The target is dihydrofolate reductase from Hartmannella cantabrigiensis, an enzyme that makes the tetrahydrofolate cells need for building DNA.

Target sequence: MNGFALVVAVTKTMGIGNKGGLPWSSIRGDMNFFKKITSETKDAAKQNAVTMGRKTYVGIPAKFRPLSNRVNIVISTNANLRKEESIPDSVHIVDSFELAVTKAYSLPNIENVFVIGGSSVYAEAMKHPQCKTIFYTNILTPDFTCDTFFPKIEENVFKVTSRSDLQQEGETSYEFLTYSGV

The binder is a 70-residue minibinder, chiefly two helices joined by a short loop.

Starting design: HKLKKKKKSLKERLEELEDELELLIDEFIYSQYASKSPEKKREFYRQFEELYEEYERAMEELEELEEEEQ

Folding the sequences together gives this model.
Amino acid sequence: MNGFALVVAVTKTMGIGNKGGLPWSSIRGDMNFFKKITSETKDAAKQNAVTMGRKTYVGIPAKFRPLSNRVNIVISTNANLRKEESIPDSVHIVDSFELAVTKAYSLPNIENVFVIGGSSVYAEAMKHPQCKTIFYTNILTPDFTCDTFFPKIEENVFKVTSRSDLQQEGETSYEFLTYSGV
Amino acid sequence: HKLKKKKKSLKERLEELEDELELLIDEFIYSQYASKSPEKKREFYRQFEELYEEYERAMEELEELEEEEQ
Repeated sequence: MNGFALVVAVTKTMGIGNKGGLPWSSIRGDMNFFKKITSETKDAAKQNAVTMGRKTYVGIPAKFRPLSNRVNIVISTNANLRKEESIPDSVHIVDSFELAVTKAYSLPNIENVFVIGGSSVYAEAMKHPQCKTIFYTNILTPDFTCDTFFPKIEENVFKVTSRSDLQQEGETSYEFLTYSGV
Repeated sequence: HKLKKKKKSLKERLEELEDELELLIDEFIYSQYASKSPEKKREFYRQFEELYEEYERAMEELEELEEEEQ
């Protein structure tokens, strides 16, 4: 059975957001990692798929959507979204998370499927039996103020299978973890 | 001679701007999929507009240089 991956950056307090944005200023190394992991494939004939919610997609400036070098899949229950937002036929719109995963693997030449959504999307995705991997940027310092949180990861469901060297950018220290389903 | 060097430098700058625009978009997605901060959205769109305006000016200049070759 095909699986999907999550990509997230989280503070020690499990924080992912504050007042409608990231708790931290830009962490360039993490952004480069995000671009790399969601875009690169081992097989040059294949592409990755990225699954996102409607608000995420329509927030991208029109000239830069769909995201390049990745198959875009948008979750929306709005049957008129394609017309309302002039979404090209190359973008797949499905009305549930389950259908998004099914759709991604029905397409030819898909290597990896990523879920890039907000907190509610992450909570749903983590409970899904096909969630095989979490690429987890572990922000160690400083203690950022947060009001939005990532769900607790149960160690009987996921285990850390990879840990990078410590990364340092100014006052911010972080590491890249990979959680894999047990 | 000078035209070809200017054209090459401009093409290199365009590639840099494309990379920066893509990185900025990826950061927006990563940070904004749960966001309701009007201030953060305004900052993103301002940064995007500044880079995109530079990109468009560079594209127009390249088009002018290519027309001179015809």

How does this design sit on the enzyme? Helix 1 does most of the work. Its Y30 reaches the target's V7, V8, A9, M31 and F34 and hydrogen-bonds to D30. I29 sits among T56, I60, L67 and I116, while E20 and E22 form salt bridges with R28 and K35. The loop meets the target's G20, and helix 2 brings F44, F48 and Y52 to P61, K63 and F64. Every structure and every ranking here is a computer prediction of interface quality, and no experiment stands behind any of them. Each mutant below is compared with the incumbent, the best design so far.

What happens if A34V+S35G is made where helix 1 runs into the loop? Predicted binding is improved, and both mutations carry forward. A34 has no lasting contact with the target, whereas V34 touches G17 and G21. S35 gives up a side-chain hydrogen bond to the backbone of G20, and G35 only grazes G20 and S119. The extra nonpolar surface of valine probably helps, though the two mutations are not tested apart. Nearby, Q32 gains a backbone-to-backbone hydrogen bond with the target's S119.

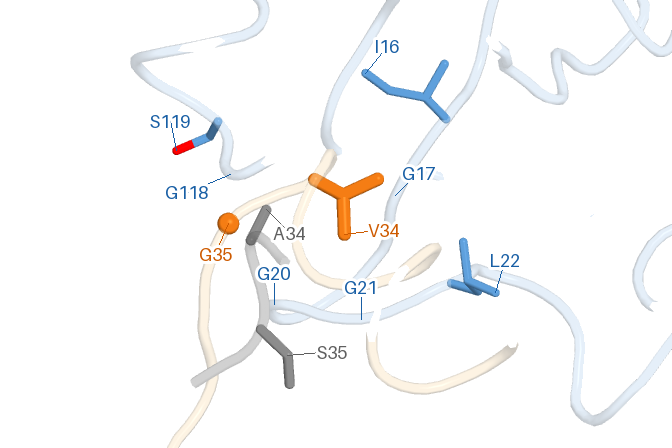
A34V+S35G, with the old side chains in gray, the new ones in orange and the target's I16, G17, G20, G21, L22, G118 and S119 in blue. In every panel, a dashed line is a polar contact in that particular model; the description keeps to bonds found in a majority of the models.

Four mutations now fall in the middle of helix 1: I25V+D26A+E27V+Y30K. How does the mutant fare? It is far less likely to bind, by the model, so the incumbent stays. In the incumbent, I25 touches the target's P61 and F64, D26 touches F34, E27 touches M31, and Y30 has the broad set of contacts described above. The mutant has no reliable predicted placement, so its new contacts cannot be read. With four mutations made together, the blame cannot be assigned to any one of them.

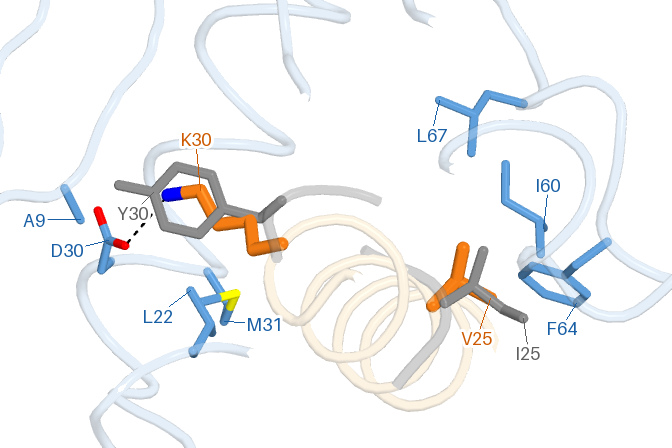
Y30K and I25V, shown with the target's A9, L22, D30, M31, I60, F64 and L67.

What does E18Y+Y33Q do, with one mutation toward each end of helix 1's contact surface? The mutant ranks higher and becomes the incumbent. E18 touches nothing steadily, but Y18 rests against the target's F64, one aromatic ring near another. Y33 contacts V8, I16 and Y122. Q33 keeps Y122 and adds side-chain hydrogen bonds to the backbone of V7 and I116. A polar side chain that can make those bonds is a likely advantage here, although the pair is not separated.

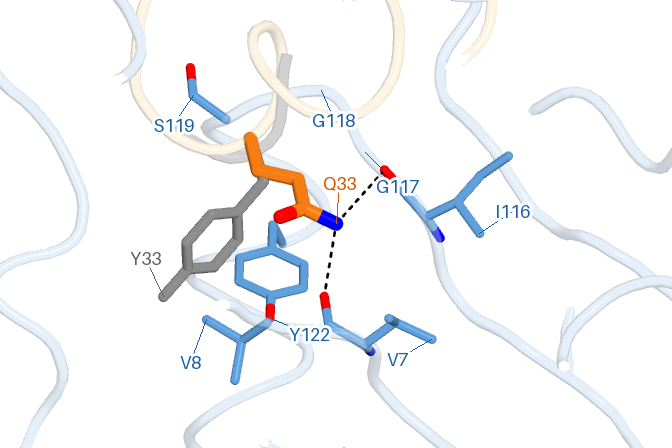
Y33Q, shown with the target's V7, V8, I116, G117, G118, S119 and Y122.

Does the interface accept I29W+S31V+Q32S+S37Y, three mutations in helix 1 and one in the loop? The combination is predicted to be strongly harmful, and the incumbent stays. I29 lies among the target's T56, I60, L67 and I116, and S31 touches L22. Q32 and S37 make backbone-to-backbone hydrogen bonds with S119 and G20. None of this can be traced in the mutant, whose placement is unreliable. Tryptophan is much bulkier than isoleucine and may not fit at position 29, but the other three mutations could also contribute.

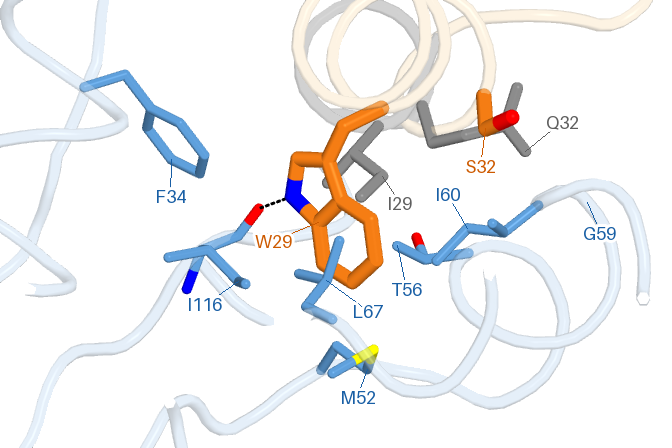
I29W and Q32S, shown with the target's F34, M52, T56, G59, I60, L67 and I116.

Y18F removes one hydroxyl; Y30G removes a whole side chain. What does Y18F+Y30G do? Predicted binding is greatly reduced, and neither mutation is kept. Y18 touches only F64. Y30 touches V7, V8, A9, M31 and F34, and its side chain hydrogen-bonds to D30 and to the backbone of V8 and A9. Glycine has no side chain to replace any of that, which is the likelier source of the loss. The model finds no dependable pose, however, and Y18F is not tested alone.

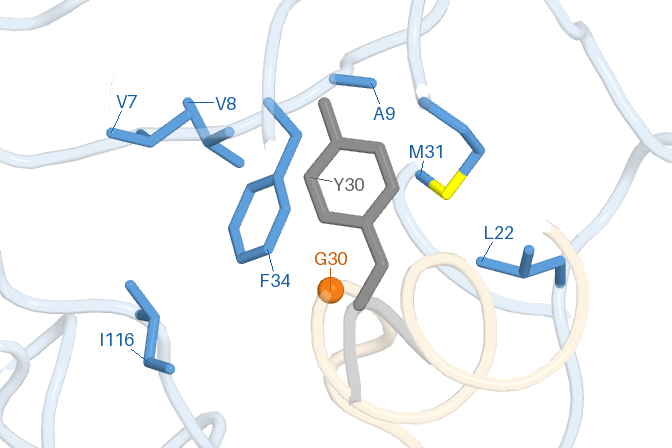
Y30G, shown with the target's V7, V8, A9, L22, M31, F34 and I116.

How much depends on two neighbors in helix 1, changed by E27V+F28H? Predicted binding is unchanged, so the incumbent stays. E27 touches the target's S26 and M31, and V27 keeps M31. F28 touches G59, while H28 has no lasting contact. Y30 also loses V8 and A9, and L23 trades M31 for K35. The ranking does not register these losses, so the contacts alone do not account for the result.

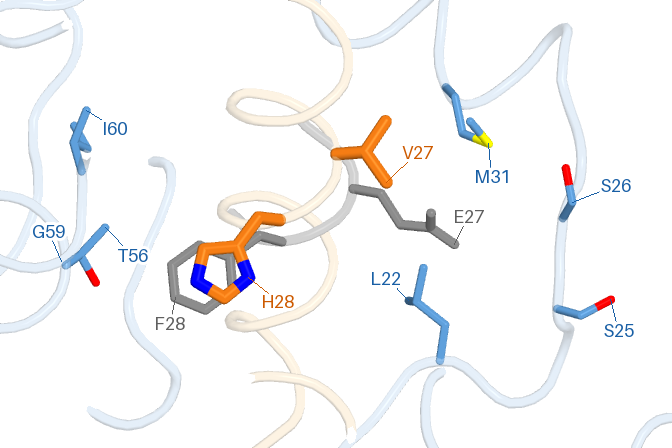
E27V+F28H, shown with the target's L22, S25, S26, M31, T56, G59 and I60.

Now E27N in helix 1 is joined by Y45E in helix 2. Is E27N+Y45E a gain or a loss? It is neither: the mutant is predicted to be harmless, and the incumbent is retained. N27 still touches M31 but not S26. Y45 hydrogen-bonds through its side chain to the backbone of G59, and E45 touches nothing steadily. Y30 loses A9 and M31, while the binder's K40 gains G21. Y45's bond appears dispensable in this combination, though a small cost could be hidden by a small gain.

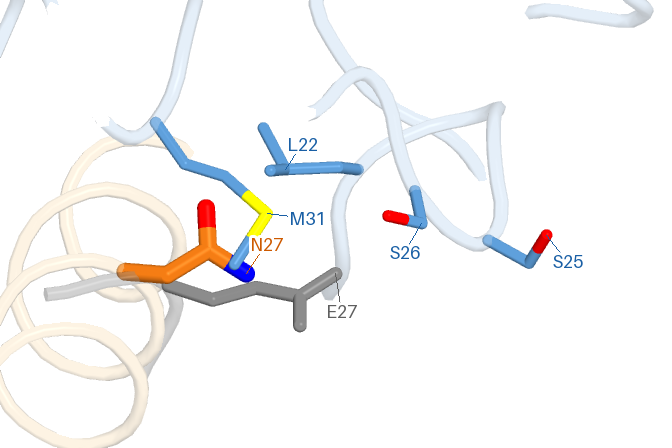
E27N, shown with the target's L22, S25, S26 and M31.

L21Y+I29V alters two nonpolar residues of helix 1. Does the mutant hold its rank? No, it ranks far lower, and the incumbent stays. Yet Y21 still touches F64, and V29 still touches T56, I60, L67 and I116. The visible losses are elsewhere: Y18 leaves F64, Q32 loses its backbone hydrogen bond with S119, and Q33 loses its bond to the backbone of I116. Valine is smaller than isoleucine and may fill its site less well, but the contacts do not fully explain so large a drop.

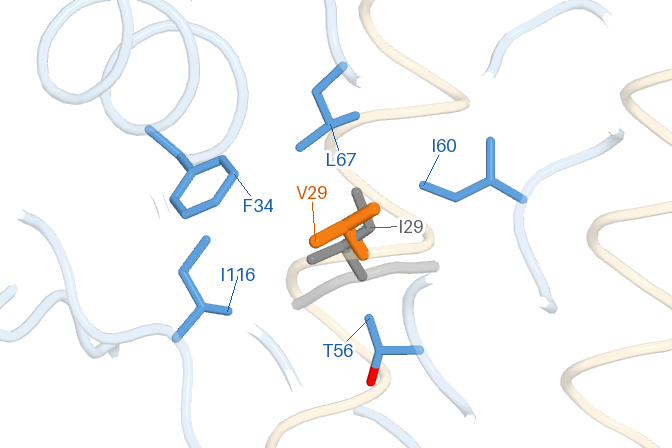
I29V, shown with the target's F34, T56, I60, L67 and I116.

What if a charge is reversed in helix 1 and a hydroxyl added in helix 2, as E20R+F48Y? Predicted binding is unchanged, and neither mutation carries forward. E20 forms a salt bridge with the target's R28. R20 has the same charge as R28, so that attraction is gone and no steady contact replaces it. Y48 keeps the aromatic ring and both of F48's contacts, P61 and F64. The salt bridge at position 20 therefore seems to add little to the ranking, unless F48Y compensates for its loss.

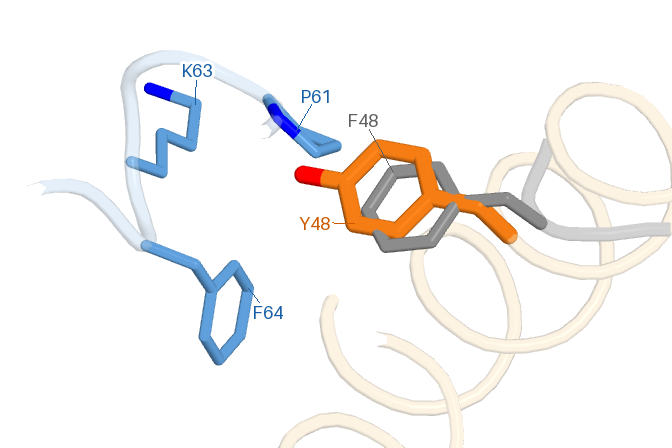
F48Y, shown with the target's P61, K63 and F64.

I25N+G35K puts a polar side chain in helix 1 and a long, charged one in the loop. What follows? The mutant is much less likely to bind, by the model, and the incumbent remains. I25 touches I60, P61 and F64, all nonpolar. Asparagine is a poor chemical match for them, which probably contributes. G35 only grazes G20 and S119, so K35 may also crowd the loop. The predicted placement is unreliable, and the two effects cannot be told apart.

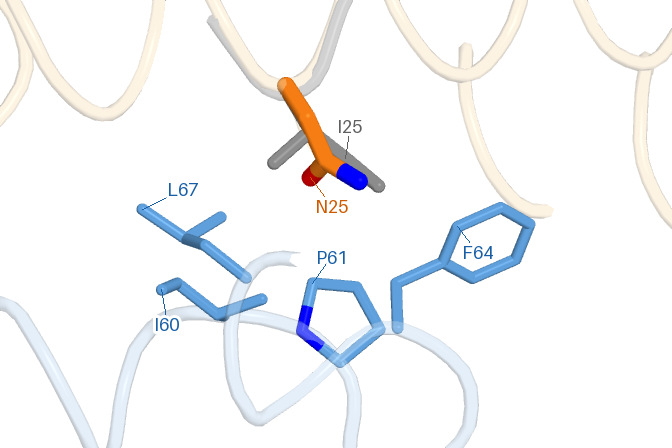
I25N laid onto the earlier design's pose, shown with the target's I60, P61, F64 and L67.

How does D26V+Q33Y+S37Y+F44I, spread over both helices and the loop, compare? It ranks lower, and the incumbent stays. V26 keeps F34 and adds M31. Y33 touches I16 and Y122 but loses Q33's hydrogen bonds to the backbone of V7 and I116. Y37 touches K19 and G20 but loses the backbone hydrogen bond with G20, and I44 no longer reaches P61. The lost hydrogen bonds are a plausible cost, though no single mutation can be blamed.

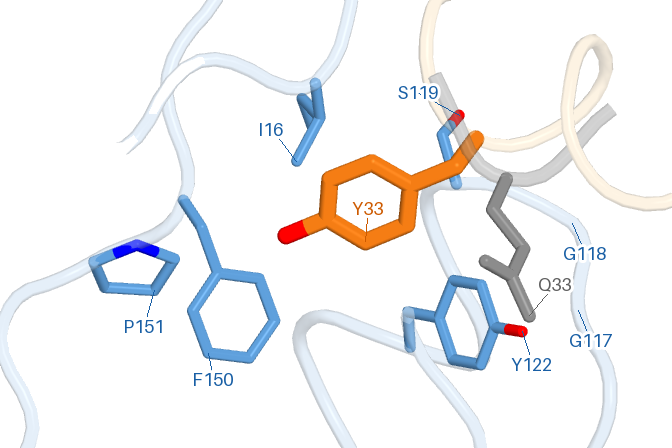
Q33Y, shown with the target's I16, G117, G118, S119, Y122, F150 and P151.

Q32E+K36M adds a negative charge near the end of helix 1 and removes a positive one from the loop. Is that useful? It is predicted to be helpful, and both mutations join the incumbent. E32 keeps the backbone hydrogen bond with S119 and gains a side-chain hydrogen bond to T56. K36 lies close to the target's K55, a like charge; M36 is neutral and only grazes G20. Relief of that repulsion is a likely benefit, but the two mutations come as a pair. The gain outweighs some losses, as I29 drops T56 and I60.

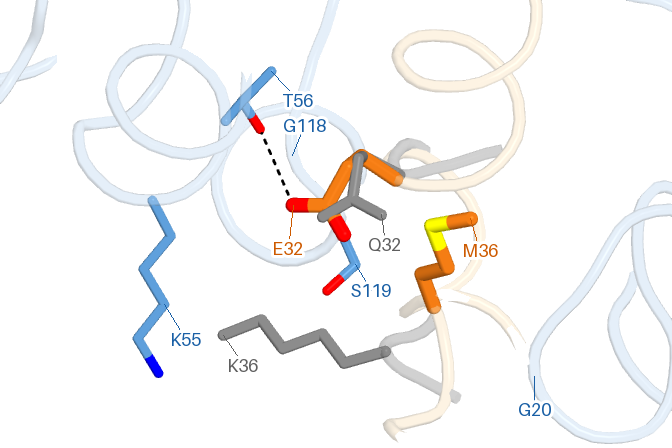
Q32E+K36M, shown with the target's G20, K55, T56, G118 and S119.

Can a nonpolar side chain serve at position 33 while helix 2 takes a charge reversal, in Q33L+K40E? The mutant ranks worse, and the incumbent stays. L33 still touches Y122, but leucine's side chain cannot hydrogen-bond, so the links to the backbone of V7 and I116 disappear. That is the likeliest cost. K40 only grazes G20 and G21, and E40 makes a firmer contact with G21, so nothing in its contacts points to harm.

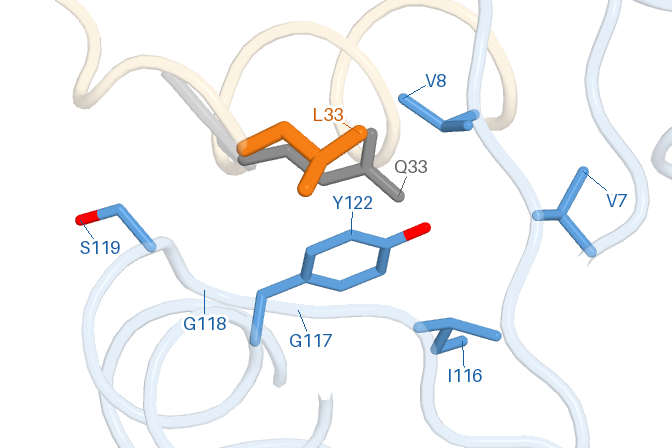
Q33L, shown with the target's V7, V8, I116, G117, G118, S119 and Y122.

I25V, D26A and Y30K return, this time with S31T and without E27V. How does I25V+D26A+Y30K+S31T do on the present incumbent? Predicted binding is improved, and all four mutations are kept. V25 holds F64 but drops I60 and P61. A26 keeps F34 and adds M31, and T31 touches G21. K30 gives up V7, V8, A9 and L22, keeps M31 and F34, and forms a salt bridge with D30. That pairing of opposite charges probably helps offset the lost contacts. The earlier failure differed in both its partners and its background, so what reverses the outcome is unknown.

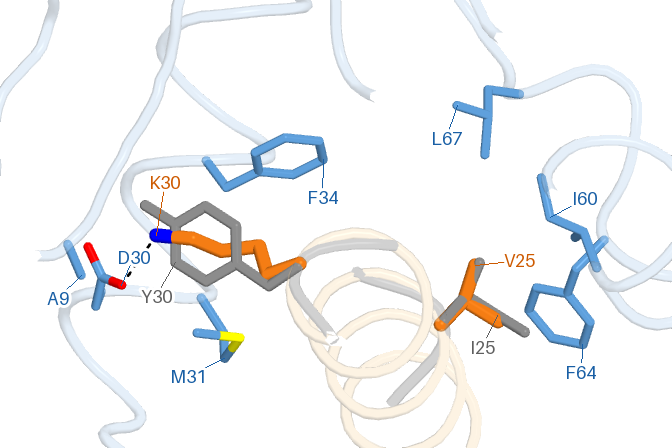
Y30K and I25V, shown with the target's A9, D30, M31, F34, I60, F64 and L67.

What about K6S+D19T, in the earlier part of helix 1? The mutant ranks level with the incumbent, which stays. Neither K6 nor S6 has a lasting contact. D19 grazes K35, and T19 grazes R28 and K35. With so little contact before or after, an unchanged prediction is unsurprising.

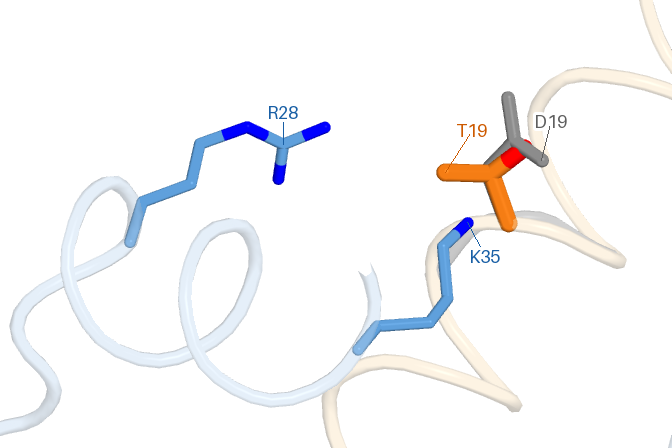
D19T, shown with the target's R28 and K35.

F28Y+Q33Y+F44D+Y52R changes two residues in each helix. Does the design tolerate it? No, predicted binding is greatly reduced, and the incumbent stays. F28 touches G59 and I60, Q33 hydrogen-bonds to the backbone of V7 and I116, F44 touches P61, and Y52 touches K63 and F64. The mutant's placement is too uncertain to show what replaces these contacts. Putting charges where helix 2 had aromatic rings is a likely problem, and R52 would also bring a positive charge toward K63.

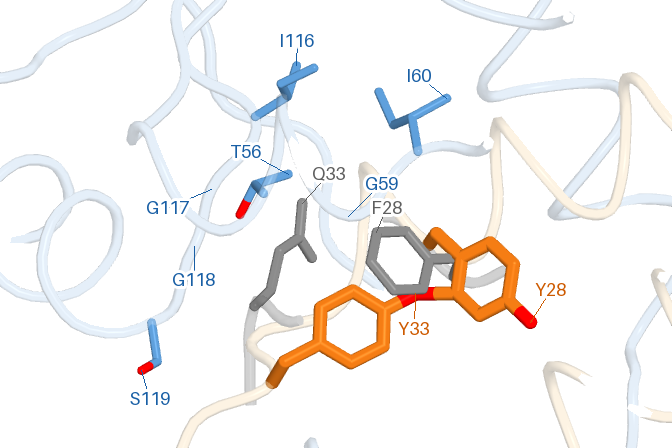
Q33Y and F28Y laid onto the earlier design's pose, shown with the target's T56, G59, I60, I116, G117, G118 and S119.

And V25A+F28Y+S37M+K40F, which touches both helices and the loop? It is far less likely to bind, by the model, and none of it is adopted. A25 keeps F64, and M37 keeps both the contact and the backbone hydrogen bond with G20. Y28 keeps G59 but loses I60, and F40 loses G21. Elsewhere, F44 leaves P61, I29 leaves I60, and E22 trades its salt bridge with K35 for one with R70. These losses point the right way but only partly explain the size of the drop.

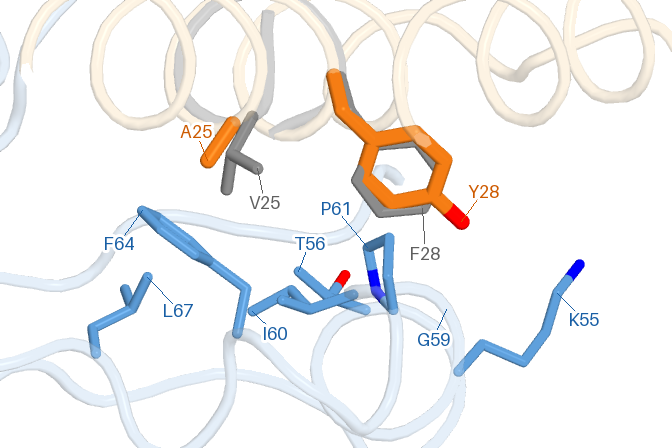
F28Y and V25A, shown with the target's K55, T56, G59, I60, P61, F64 and L67.

Which design is best overall? It is the incumbent that gained V25, A26, K30 and T31, on top of Y18, E32, Q33, V34, G35 and M36. It ranks far higher than the starting design, with a confidently predicted interface.

Best design: HKLKKKKKSLKERLEELYDELELLVAEFIKTEQVGMSPEKKREFYRQFEELYEEYERAMEELEELEEEEQ

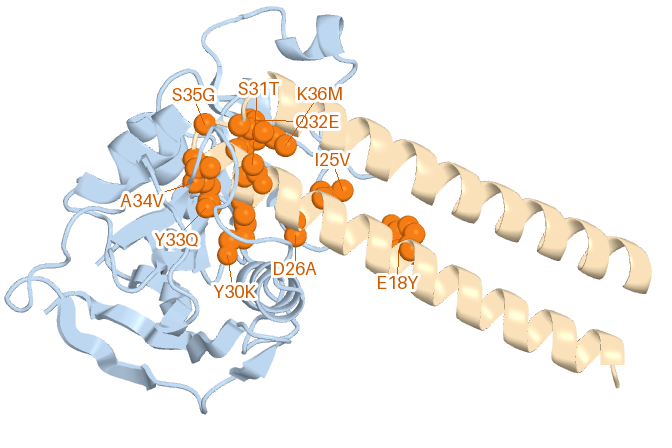
The whole final complex, with the target in pale blue, the binder in pale orange and the side chains that differ from the start as orange spheres.

What, then, does this target want from a binder? The predictions favor a helix 1 that carries most of the interface:

At 18, 21, 25 and 29 they favor nonpolar or aromatic side chains facing F64, I60, L67 and I116. Position 29 looks sensitive to size, since the mutants with tryptophan and with valine both fall sharply, each with other mutations present. Position 25 accepts valine in one combination, while the mutants with asparagine and alanine do poorly.

At 30, lysine can pair with the target's D30, but its success depends on context; the mutant with glycine fares badly. At 33, glutamine is the most consistent choice: it reaches the backbone of V7 and I116, and every mutant replacing it with tyrosine or leucine ranks lower. At 32, glutamate suits T56, and at 34 valine suits the glycines G17 and G21. Near K55, a neutral residue at 36 looks better than a positive one.

In helix 2, aromatic residues at 44, 48 and 52 suit P61 and F64, and tyrosine is tolerated at 48. Positions 6, 19, 20, 27 and 45 appear more forgiving, at least in the pairs tested. The predictions advise against charges at 44 and 52, a polar residue at 25, and bulky replacements at 35 and 37, though each of these warnings comes from mutations made together.